# Reshaping an antibody against an enkurin domain-containing protein

Picture a mostly helical surface, with charged side chains interspersed among leucines and a few loops alongside. That was the patch our antibody Fv covered on an enkurin domain-containing protein from *Stentor coeruleus*. Nothing was measured at the bench: every structure and every effect on binding was a computer prediction.

The target: MNSRNREVKTFSNIPATRSSINRLETEVKKLRKELDSLIALKIYKPDEVRNTDAHAIEELRHLIETKESTILQLKLML

The starting antibody: VH: EVQLVESGGGLVQPGRSLRLSCAASGFTFSSYEMHWVRQAPGKGLEWVSGISRFGGTTDYADSVKGRFTISRDNAKNSLYLQMNSLRAEDTALYYCAKEHYDDINFYPYFDYWGQGTLVTVSS VL: DIQMTQSPSSLSASVGDRVTITCRASQSIDDALNWFQHKPGKAPKLLIYGASNLQSGVPSRFSGSGSGTDFTLTISSLQPEDFATYYCQQTGGSLPYTFGQGTKLEIK

The two are predicted to dock like this:
């Protein structure tokens, strides 16, 4: 399992290359798009929000935070 | 063992509707984006639609946009495709596909597919 | 949308032959290129992901190469079970993930 496939790899297993950073930035962009859509549902259609949607928002925030931290570290290693 | 089983295909007249289902097992369904891909008789593979882990975003091929709706129910490990205003050119074998993404090492790929469910749209 | 052009559209080959199929993207997709084998009545089967990575359980006679816009699938010594249609797919851009037109590999 990974986290898009929900998997957190150790920092040392990820090569510090522009290609790796590009792939991770692409993944973060997709995760943030989904997060924004779920947050918008909570704001504009609150009667349609379910407990699973609240869990999904928390899960996406965590995934994004982890990947953004990894991107920062990879950029510092270039 | 990852399994994807499509159902709900059949023979329908143009203009009618049909709902496809894909039952998933052997993996944590809510952790993966899911897709529908179709193959018309004598033609190649065509991506139809995709849906994010929690259904927050959806995307469609131009040929089906406005007529087809992808959805998922993570509590039931199920993916759906609602097909409205069906046309003869929608006749195809419809596959459910699981997207895999190995963090930052690789771009996404479809690692597992179902066997497909046949949709025939004929007057 | 990123268009994928395969060639040839079909080819005939004999068991034991070396077969090469190419795929060209309309713009750079880095190494975001996957190869599938498809036989009638069966699900498509992933062979190669990320241009050159062999999927688990796929025989080593299959290999992939390329980056950017030009990609190649090679079967080093064709076997009877390899007669099928082969598709490339890009996943490097925004959706849609697009497939090539397919290459039908037939027995000579």
């Amino acid at each position: 399992m990974n986290s898009r496939n929900r998997e957190v790899k150790t920092f040392s297993n990820i090569p510090a290359t522009r290609s790796s950073i590009n792939r991770l930035e692409t993944e973060v962009k997709k995760l943030r798009k989904e997060l924004d859509s779920l947050i918008a549902l909570k704001i504009y259609k609150p009667d349609e929000v379910r407990n699973t949607d609240a869990h999904a928002i928390e899960e996406l925030r965590h995934l994004i935070e982890t990947k953004e931290s990894t991107i920062l570290q990879l950029k510092l290693m270039l | 063992e990852v399994q994807l089983v499509e159902s709900g295909g059949g023979l329908v007249q143009p203009g009618r509707s049909l709902r496809l289902s894909c039952a998933a097992s052997g993996f944590t369904f809510s952790s993966y984006e899911m897709h529908w891909v179709r193959q018309a008789p004598g033609k190649g593979l065509e991506w139809v639609s995709g849906i994010s882990r929690f259904g927050g975003t959806t995307d469609y091929a131009d040929s089906v946009k406005g007529r087809f709706t992808i959805s998922r129910d993570n509590a039931k490990n199920s993916l759906y495709l609602q097909m409205n205003s069906l046309r003869a050119e929608d006749t195809a074998l419809y596959y459910c596909a699981k997207e895999h993404y190995d963090d930052i090492n690789f771009y996404p790929y479809f690692d597992y597919w179902g066997q497909g469910t046949l949709v025939t749209v004929s007057s | 949308d990123i268009q994928m052009t395969q060639s040839p559209s079909s080819l005939s080959a004999s068991v034991g032959d070396r077969v090469t199929i190419t795929c060209r993207a309309s713009q750079s997709i880095d190494d975001a290129l996957n190869w599938f084998q498809h036989k009638p009545g069966k699900a498509p089967k992933l062979l190669i992901y990320g241009a050159s990575n062999l999927q688990s359980g796929v025989p080593s006679r299959f290999s992939g190469s390329g980056s950017g816009t030009d990609f190649t699938l090679t079967i080093s010594s064709l076997q009877p079970e390899d007669f099928a249609t082969y598709y490339c797919q890009q996943t490097g851009g925004s959706l849609p993930y697009t497939f090539g037109q397919g290459t039908k590999l037939e027995i000579k």

I have numbered each chain sequentially, without an antibody numbering scheme. Changes were heavy-chain unless marked light-chain.

At the outset, heavy-chain Glu33 and Glu99 formed salt bridges with target Lys30. The second heavy-chain binding loop, CDR-H2, gathered around target Glu34, while the third, CDR-H3, lay against target Arg23.

## Glycine in place of His100, phenylalanine in place of Ile104

We began in CDR-H3, where heavy-chain His100 had no lasting target contact and Ile104 only grazed target Ile14. The modelled interaction got weaker. The phenylalanine rested against target Pro15, but the antibody shifted and heavy-chain Tyr107 left target Arg23. Either added bulk or glycine's flexibility may have unsettled the loop.

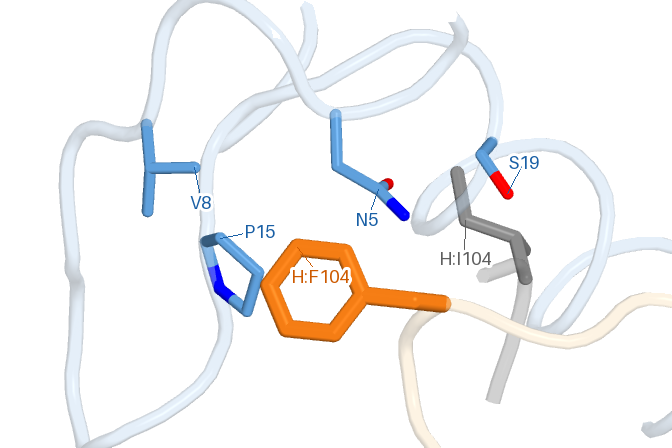
Phenylalanine (orange) in place of heavy-chain Ile104 (gray, old binder overlaid on the new pose), with target Pro15 and Ser19 (blue). Each close-up shows one of several predicted models, with close polar atoms joined by dashes; the text follows the consensus of the predictions, so the two can differ.

## Isoleucine in place of Thr57, phenylalanine in place of His100

Heavy-chain Thr57, in CDR-H2, lay against target Lys33 and Glu34; heavy-chain His100 had no regular partner. The modelled interaction held about level, so the starting design stayed. Isoleucine additionally reached target Lys30, while heavy-chain Glu99 lost its bridge to that lysine. Perhaps gains and losses cancelled.

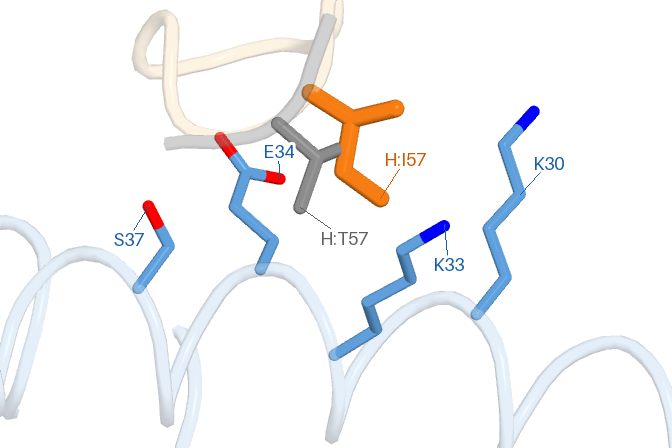
Isoleucine in place of heavy-chain Thr57, with target Lys30, Lys33 and Glu34.

## Aspartate in place of Glu33, glycine in place of Arg53, arginine in place of Gly56

Heavy-chain Glu33, in CDR-H1, paired with target Lys30. In CDR-H2, Arg53 paired with target Glu27, and the Gly56 backbone hydrogen-bonded to target Glu34 and Ser37. This variant's modelled interaction was far weaker, and no reliable pose emerged. Disturbing two salt bridges together was a plausible cause.

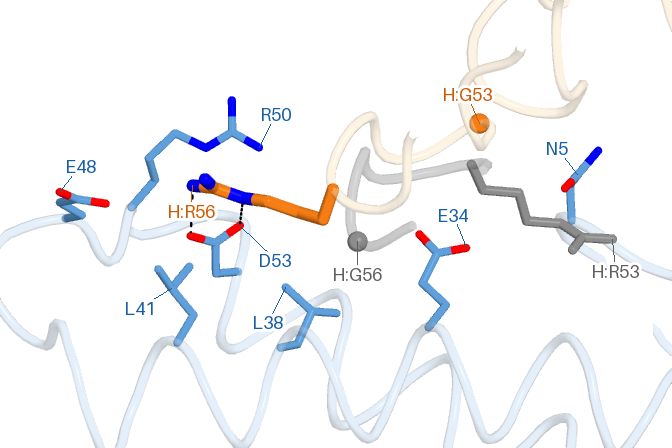
Arginine in place of heavy-chain Gly56 and glycine in place of Arg53, with target Glu34 and Asp53.

## Phenylalanine in place of Arg53, methionine in place of Asp59

Heavy-chain Arg53 supplied the positive charge opposite target Glu27, whereas Asp59, further along CDR-H2, had no consistent contact. The modelled interaction weakened sharply. The antibody could not be placed with confidence, though neutral phenylalanine could not have preserved that charge pairing.

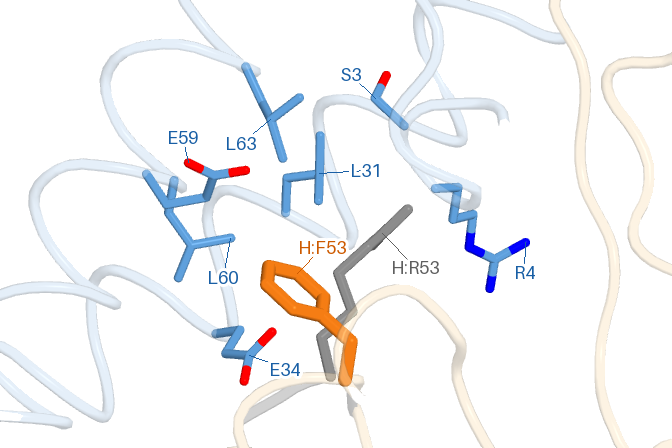
Phenylalanine in place of heavy-chain Arg53, overlaid on the earlier pose, with target Leu31, Glu34 and Leu63.

## Glutamine in place of Arg53, tyrosine in place of Glu99

Heavy-chain Arg53 and Glu99 bridged to target Glu27 and Lys30, about a helical turn apart. Here the modelled interaction became much weaker, with no trustworthy pose to inspect. Both replacements could hydrogen-bond, but that presumably could not substitute for charge.

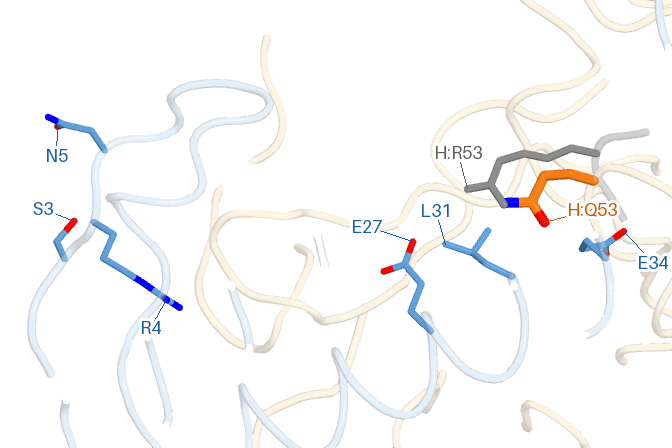
Glutamine in place of heavy-chain Arg53, with target Glu27, Leu31 and Glu34.

## Lysine in place of Arg53, tyrosine in place of Gly56, histidine in place of Ile104

Still in the starting design, heavy-chain Arg53 held target Glu27, heavy-chain Gly56 bonded to target Glu34 and Ser37, and heavy-chain Ile104 brushed target Ile14. The result was a weaker modelled interaction. Tyrosine found target Leu38, Leu41, Arg50 and Asp53, and histidine found target Ser12 and Asn13. Yet lysine scarcely reached Glu27, and the missing bridge may have outweighed those additions.

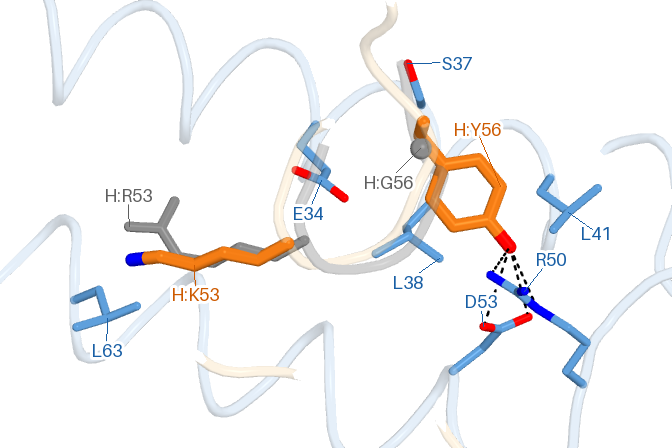
Tyrosine in place of heavy-chain Gly56 and lysine in place of Arg53, with target Glu34, Leu38 and Arg50.

## Leucine in place of Gly55, alanine in place of Gly56

Both heavy-chain glycines offered backbone hydrogen bonds to target Glu34. With them replaced, the modelled interaction was far weaker. Alanine met target Glu34 and Leu38, but those bonds vanished, and heavy-chain Arg53 switched from target Glu27 to Glu59. Glycine permits unusual backbone angles, which this turn may have needed at one position at least.

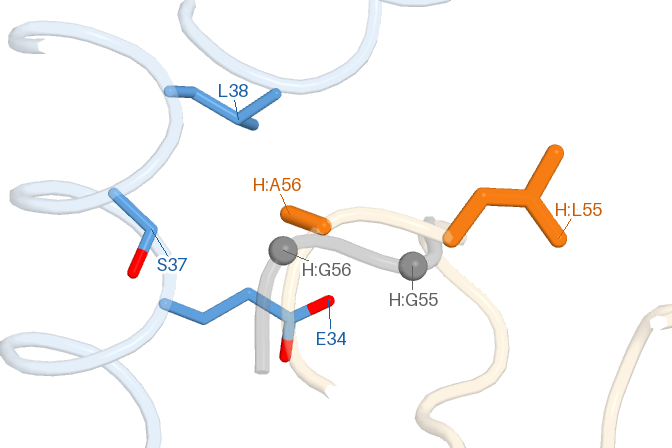
Leucine in place of heavy-chain Gly55 and alanine in place of Gly56, with target Glu34, Ser37 and Leu38.

## Leucine in place of Asn105, phenylalanine in place of Tyr107

Both CDR-H3 residues engaged target Arg23, Asn105 through a backbone hydrogen bond and Tyr107 through packing. The modelled interaction got stronger, making this the best design so far. Both contacts survived. In a shifted pose, heavy-chain Arg53 and Phe106 gained target Leu63 and Thr70 respectively, although heavy-chain Glu99 lost its bridge. The less polar loop perhaps seated better.

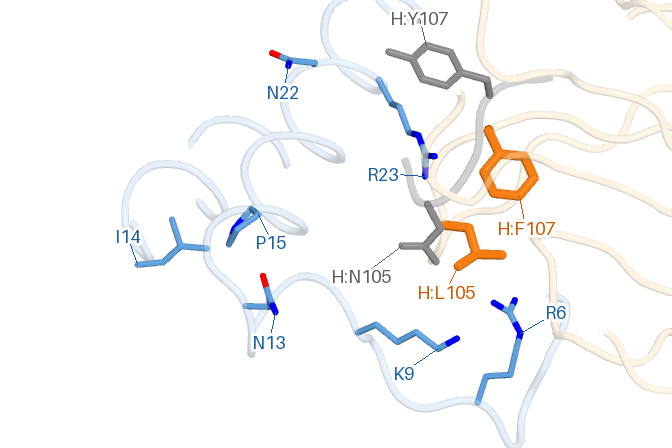
Leucine in place of heavy-chain Asn105 and phenylalanine in place of Tyr107, with target Pro15 and Arg23.

## Arginine in place of Gly55, isoleucine in place of Thr57, tyrosine in place of Pro108

On that new background, heavy-chain Gly55 and Thr57 touched target Glu34, while Pro108 in CDR-H3 had no stable contact. The modelled interaction came out much weaker. Arginine bridged to target Asp53 but approached positively charged target Arg50; isoleucine kept threonine's contacts, and tyrosine only skimmed the helix. The recent packing against target Leu63 and Thr70 disappeared, but the contacts singled out no culprit.

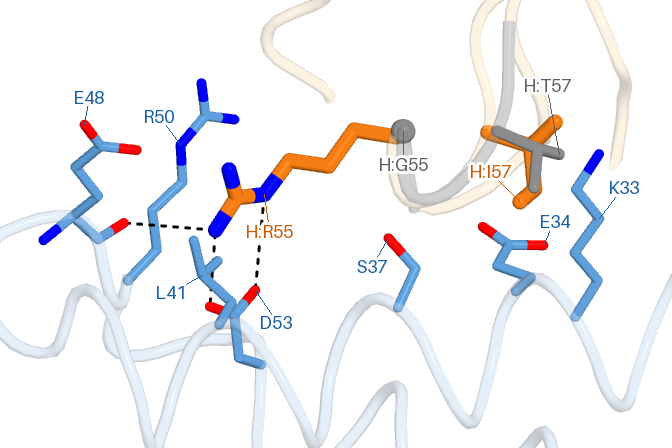
Arginine in place of heavy-chain Gly55 and isoleucine in place of Thr57, with target Glu34, Arg50 and Asp53.

## Phenylalanine in place of Tyr101, tyrosine in place of Pro108

Heavy-chain Tyr101 leaned on target Glu27, and heavy-chain Pro108 still lacked a partner. The modelled interaction strengthened, and both changes were carried forward. Phenylalanine covered target Leu24 and Glu27. This time the new tyrosine hydrogen-bonded to Glu27 and lay against target Lys30, and the heavy-chain Glu99 bridge returned. Together, the rings apparently matched a nonpolar spot and its charged neighbours.

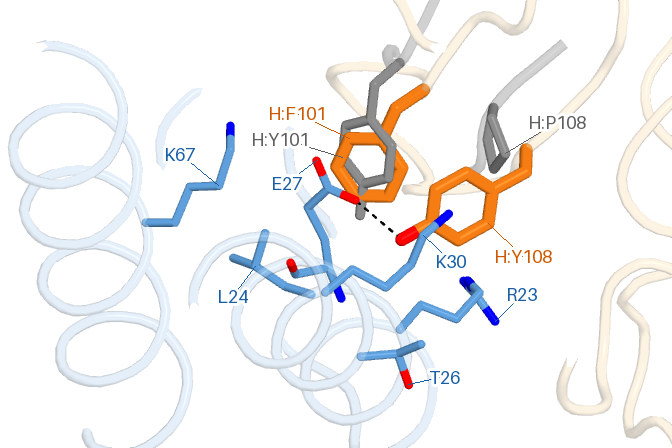
Phenylalanine in place of heavy-chain Tyr101 and tyrosine in place of Pro108, with target Leu24, Glu27 and Lys30.

## Glutamine in place of Arg53, tyrosine in place of Phe106

Heavy-chain Arg53 still bridged to target Glu27, while Phe106 in CDR-H3 nestled among target Ile14, Ser20, Arg23 and Leu24. Against the best design so far, the modelled interaction was far weaker. Tyrosine retained considerable packing, but glutamine made only glancing contacts, and heavy-chain Glu99 lost its bridge. The missing positive charge again seemed the likelier cause.

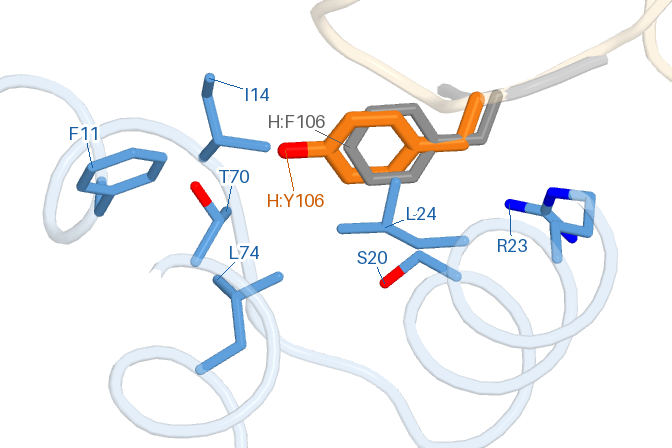
Tyrosine in place of heavy-chain Phe106, with target Ser20, Arg23, Leu24 and Leu74.

## Lysine in place of Arg53, valine in place of Ile104

Heavy-chain Arg53 paired with target Glu27, and heavy-chain Ile104 now rested on target Asn13. The modelled interaction was essentially unchanged, and neither change was kept. Valine touched the target only lightly, but here lysine maintained the Glu27 bridge. That suggested either positive side chain could serve, provided it reached.

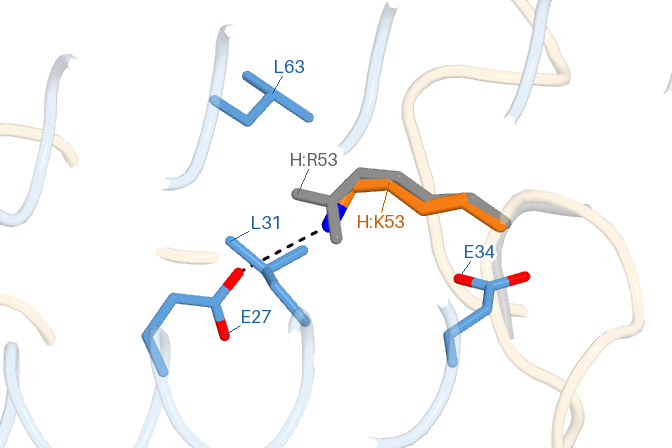
Lysine in place of heavy-chain Arg53, with target Glu27, Glu34 and Leu63.

## Alanine in place of Gly55, threonine in place of Ile104, tryptophan in place of light-chain Tyr97

Heavy-chain Gly55 and Ile104 contacted target Glu34 and Asn13 respectively; light-chain Tyr97 just brushed target Lys30. The modelled interaction stayed about the same, and the best design so far stood. Each replacement reproduced its predecessor's contact, which probably explained the tolerance.

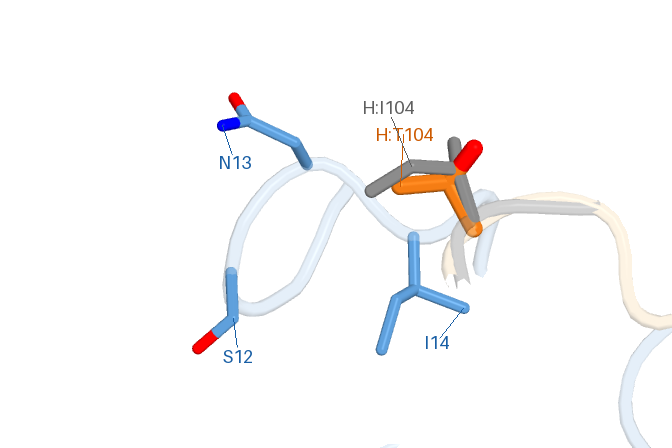
Threonine in place of heavy-chain Ile104, with target Ser12, Asn13 and Ile14.

## Arginine in place of Gly55, glutamate in place of Asp103, alanine in place of light-chain Thr91

Heavy-chain Gly55 bonded to target Glu34, Asp103 in CDR-H3 grazed target Ile14, and light-chain Thr91 made no lasting contact. The modelled interaction grew stronger, and this variant became the best design so far. Arginine kept the backbone bond and bridged to target Asp53, while glutamate, one carbon longer than aspartate, bridged to target Lys67. The added charge pairs probably helped, but the same arginine had appeared in a much poorer variant, so it earned no separate credit.

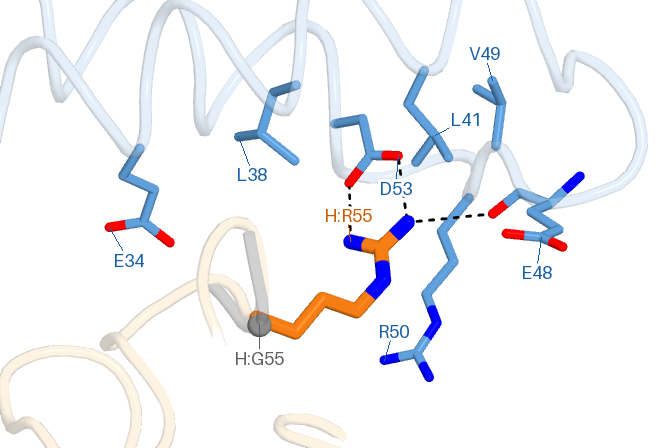
Arginine in place of heavy-chain Gly55, with target Glu34, Glu48, Arg50 and Asp53.

## Arginine in place of Phe54, leucine in place of Thr57

In CDR-H2, Phe54 sat against target Glu34, Ala56, Glu59 and Leu60, and heavy-chain Thr57 against target Lys33 and Glu34. The modelled interaction weakened greatly. Arginine bridged to both glutamates and leucine reached target Lys30, yet heavy-chain Arg53 lost target Glu27 and heavy-chain Arg55 lost two hydrogen bonds. The new contacts seemingly pulled the loop out of position.

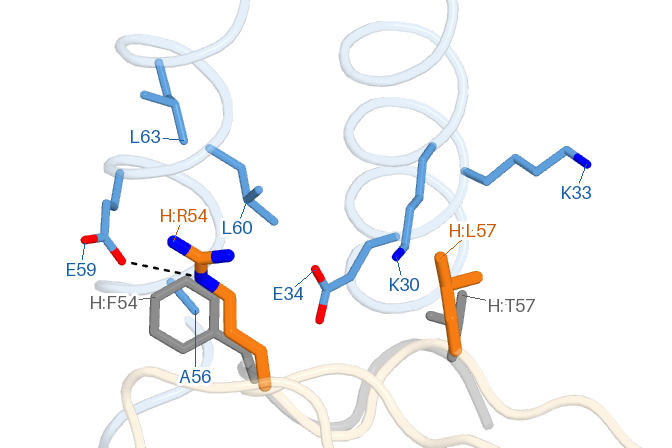
Arginine in place of heavy-chain Phe54 and leucine in place of Thr57, with target Lys30, Glu34 and Glu59.

## Asparagine in place of Phe54, lysine in place of Ile104, tyrosine in place of Leu105

Heavy-chain Phe54 occupied that same niche, heavy-chain Ile104 touched target Asn13, and heavy-chain Leu105 met target Pro15 and Arg23. A far weaker modelled interaction followed. Tyrosine preserved leucine's contacts and lysine hardly engaged, while asparagine fell short of target Glu59 and Leu60. Heavy-chain Arg53 again lost its bridge, suggesting that the phenylalanine ring had braced its neighbour.

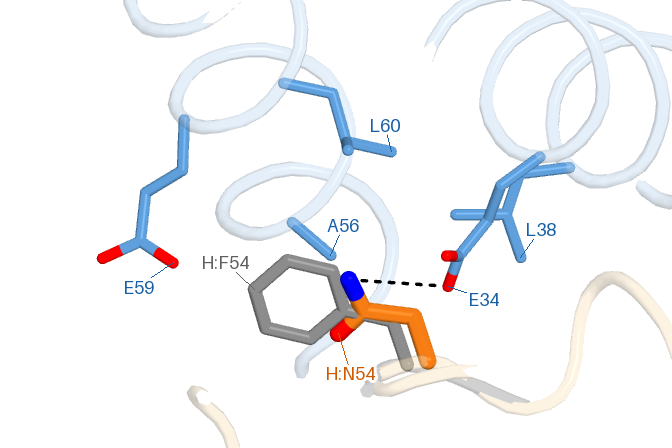
Asparagine in place of heavy-chain Phe54, with target Glu34, Ala56 and Leu60.

## What the predictions favored

The best design overall carried heavy-chain Arg55, Phe101, Glu103, Leu105, Phe107 and Tyr108, plus light-chain Ala91. Its modelled interaction was far stronger than at the start, and its interface was predicted with confidence.

Its sequence: VH: EVQLVESGGGLVQPGRSLRLSCAASGFTFSSYEMHWVRQAPGKGLEWVSGISRFRGTTDYADSVKGRFTISRDNAKNSLYLQMNSLRAEDTALYYCAKEHFDEILFFYYFDYWGQGTLVTVSS VL: DIQMTQSPSSLSASVGDRVTITCRASQSIDDALNWFQHKPGKAPKLLIYGASNLQSGVPSRFSGSGSGTDFTLTISSLQPEDFATYYCQQAGGSLPYTFGQGTKLEIK

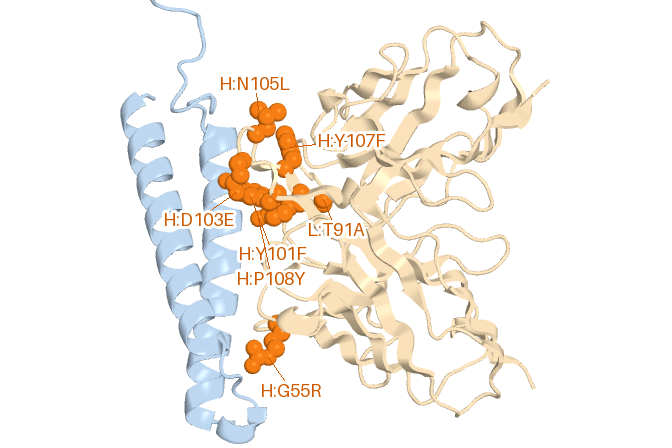
The final complex, with the target pale blue, the antibody pale orange and changed side chains as orange spheres.

So what did this target want? The predictions favored a positive side chain at heavy-chain position 53 that reached target Glu27; every variant that lost this bridge fared worse. They also favored a design with heavy-chain glutamates at 33 and 99 facing target Lys30, although the second bridge was sometimes dispensable. Heavy-chain Glu103 and Arg55, arriving together, extended that charge matching to target Lys67 and Asp53.

Around target Glu34, the favored loop kept an aromatic ring at heavy-chain 54 and glycine at 56. Along target Arg23 to Lys30, the preferred combination was nonpolar side chains at heavy-chain 101 and 105 to 107, with a hydrogen-bonding tyrosine at 108.

These lessons all came from grouped changes. With that caution, the predictions argued against neutralizing heavy-chain 53, making 54 polar, or enlarging 56, even when the replacement brought new contacts of its own.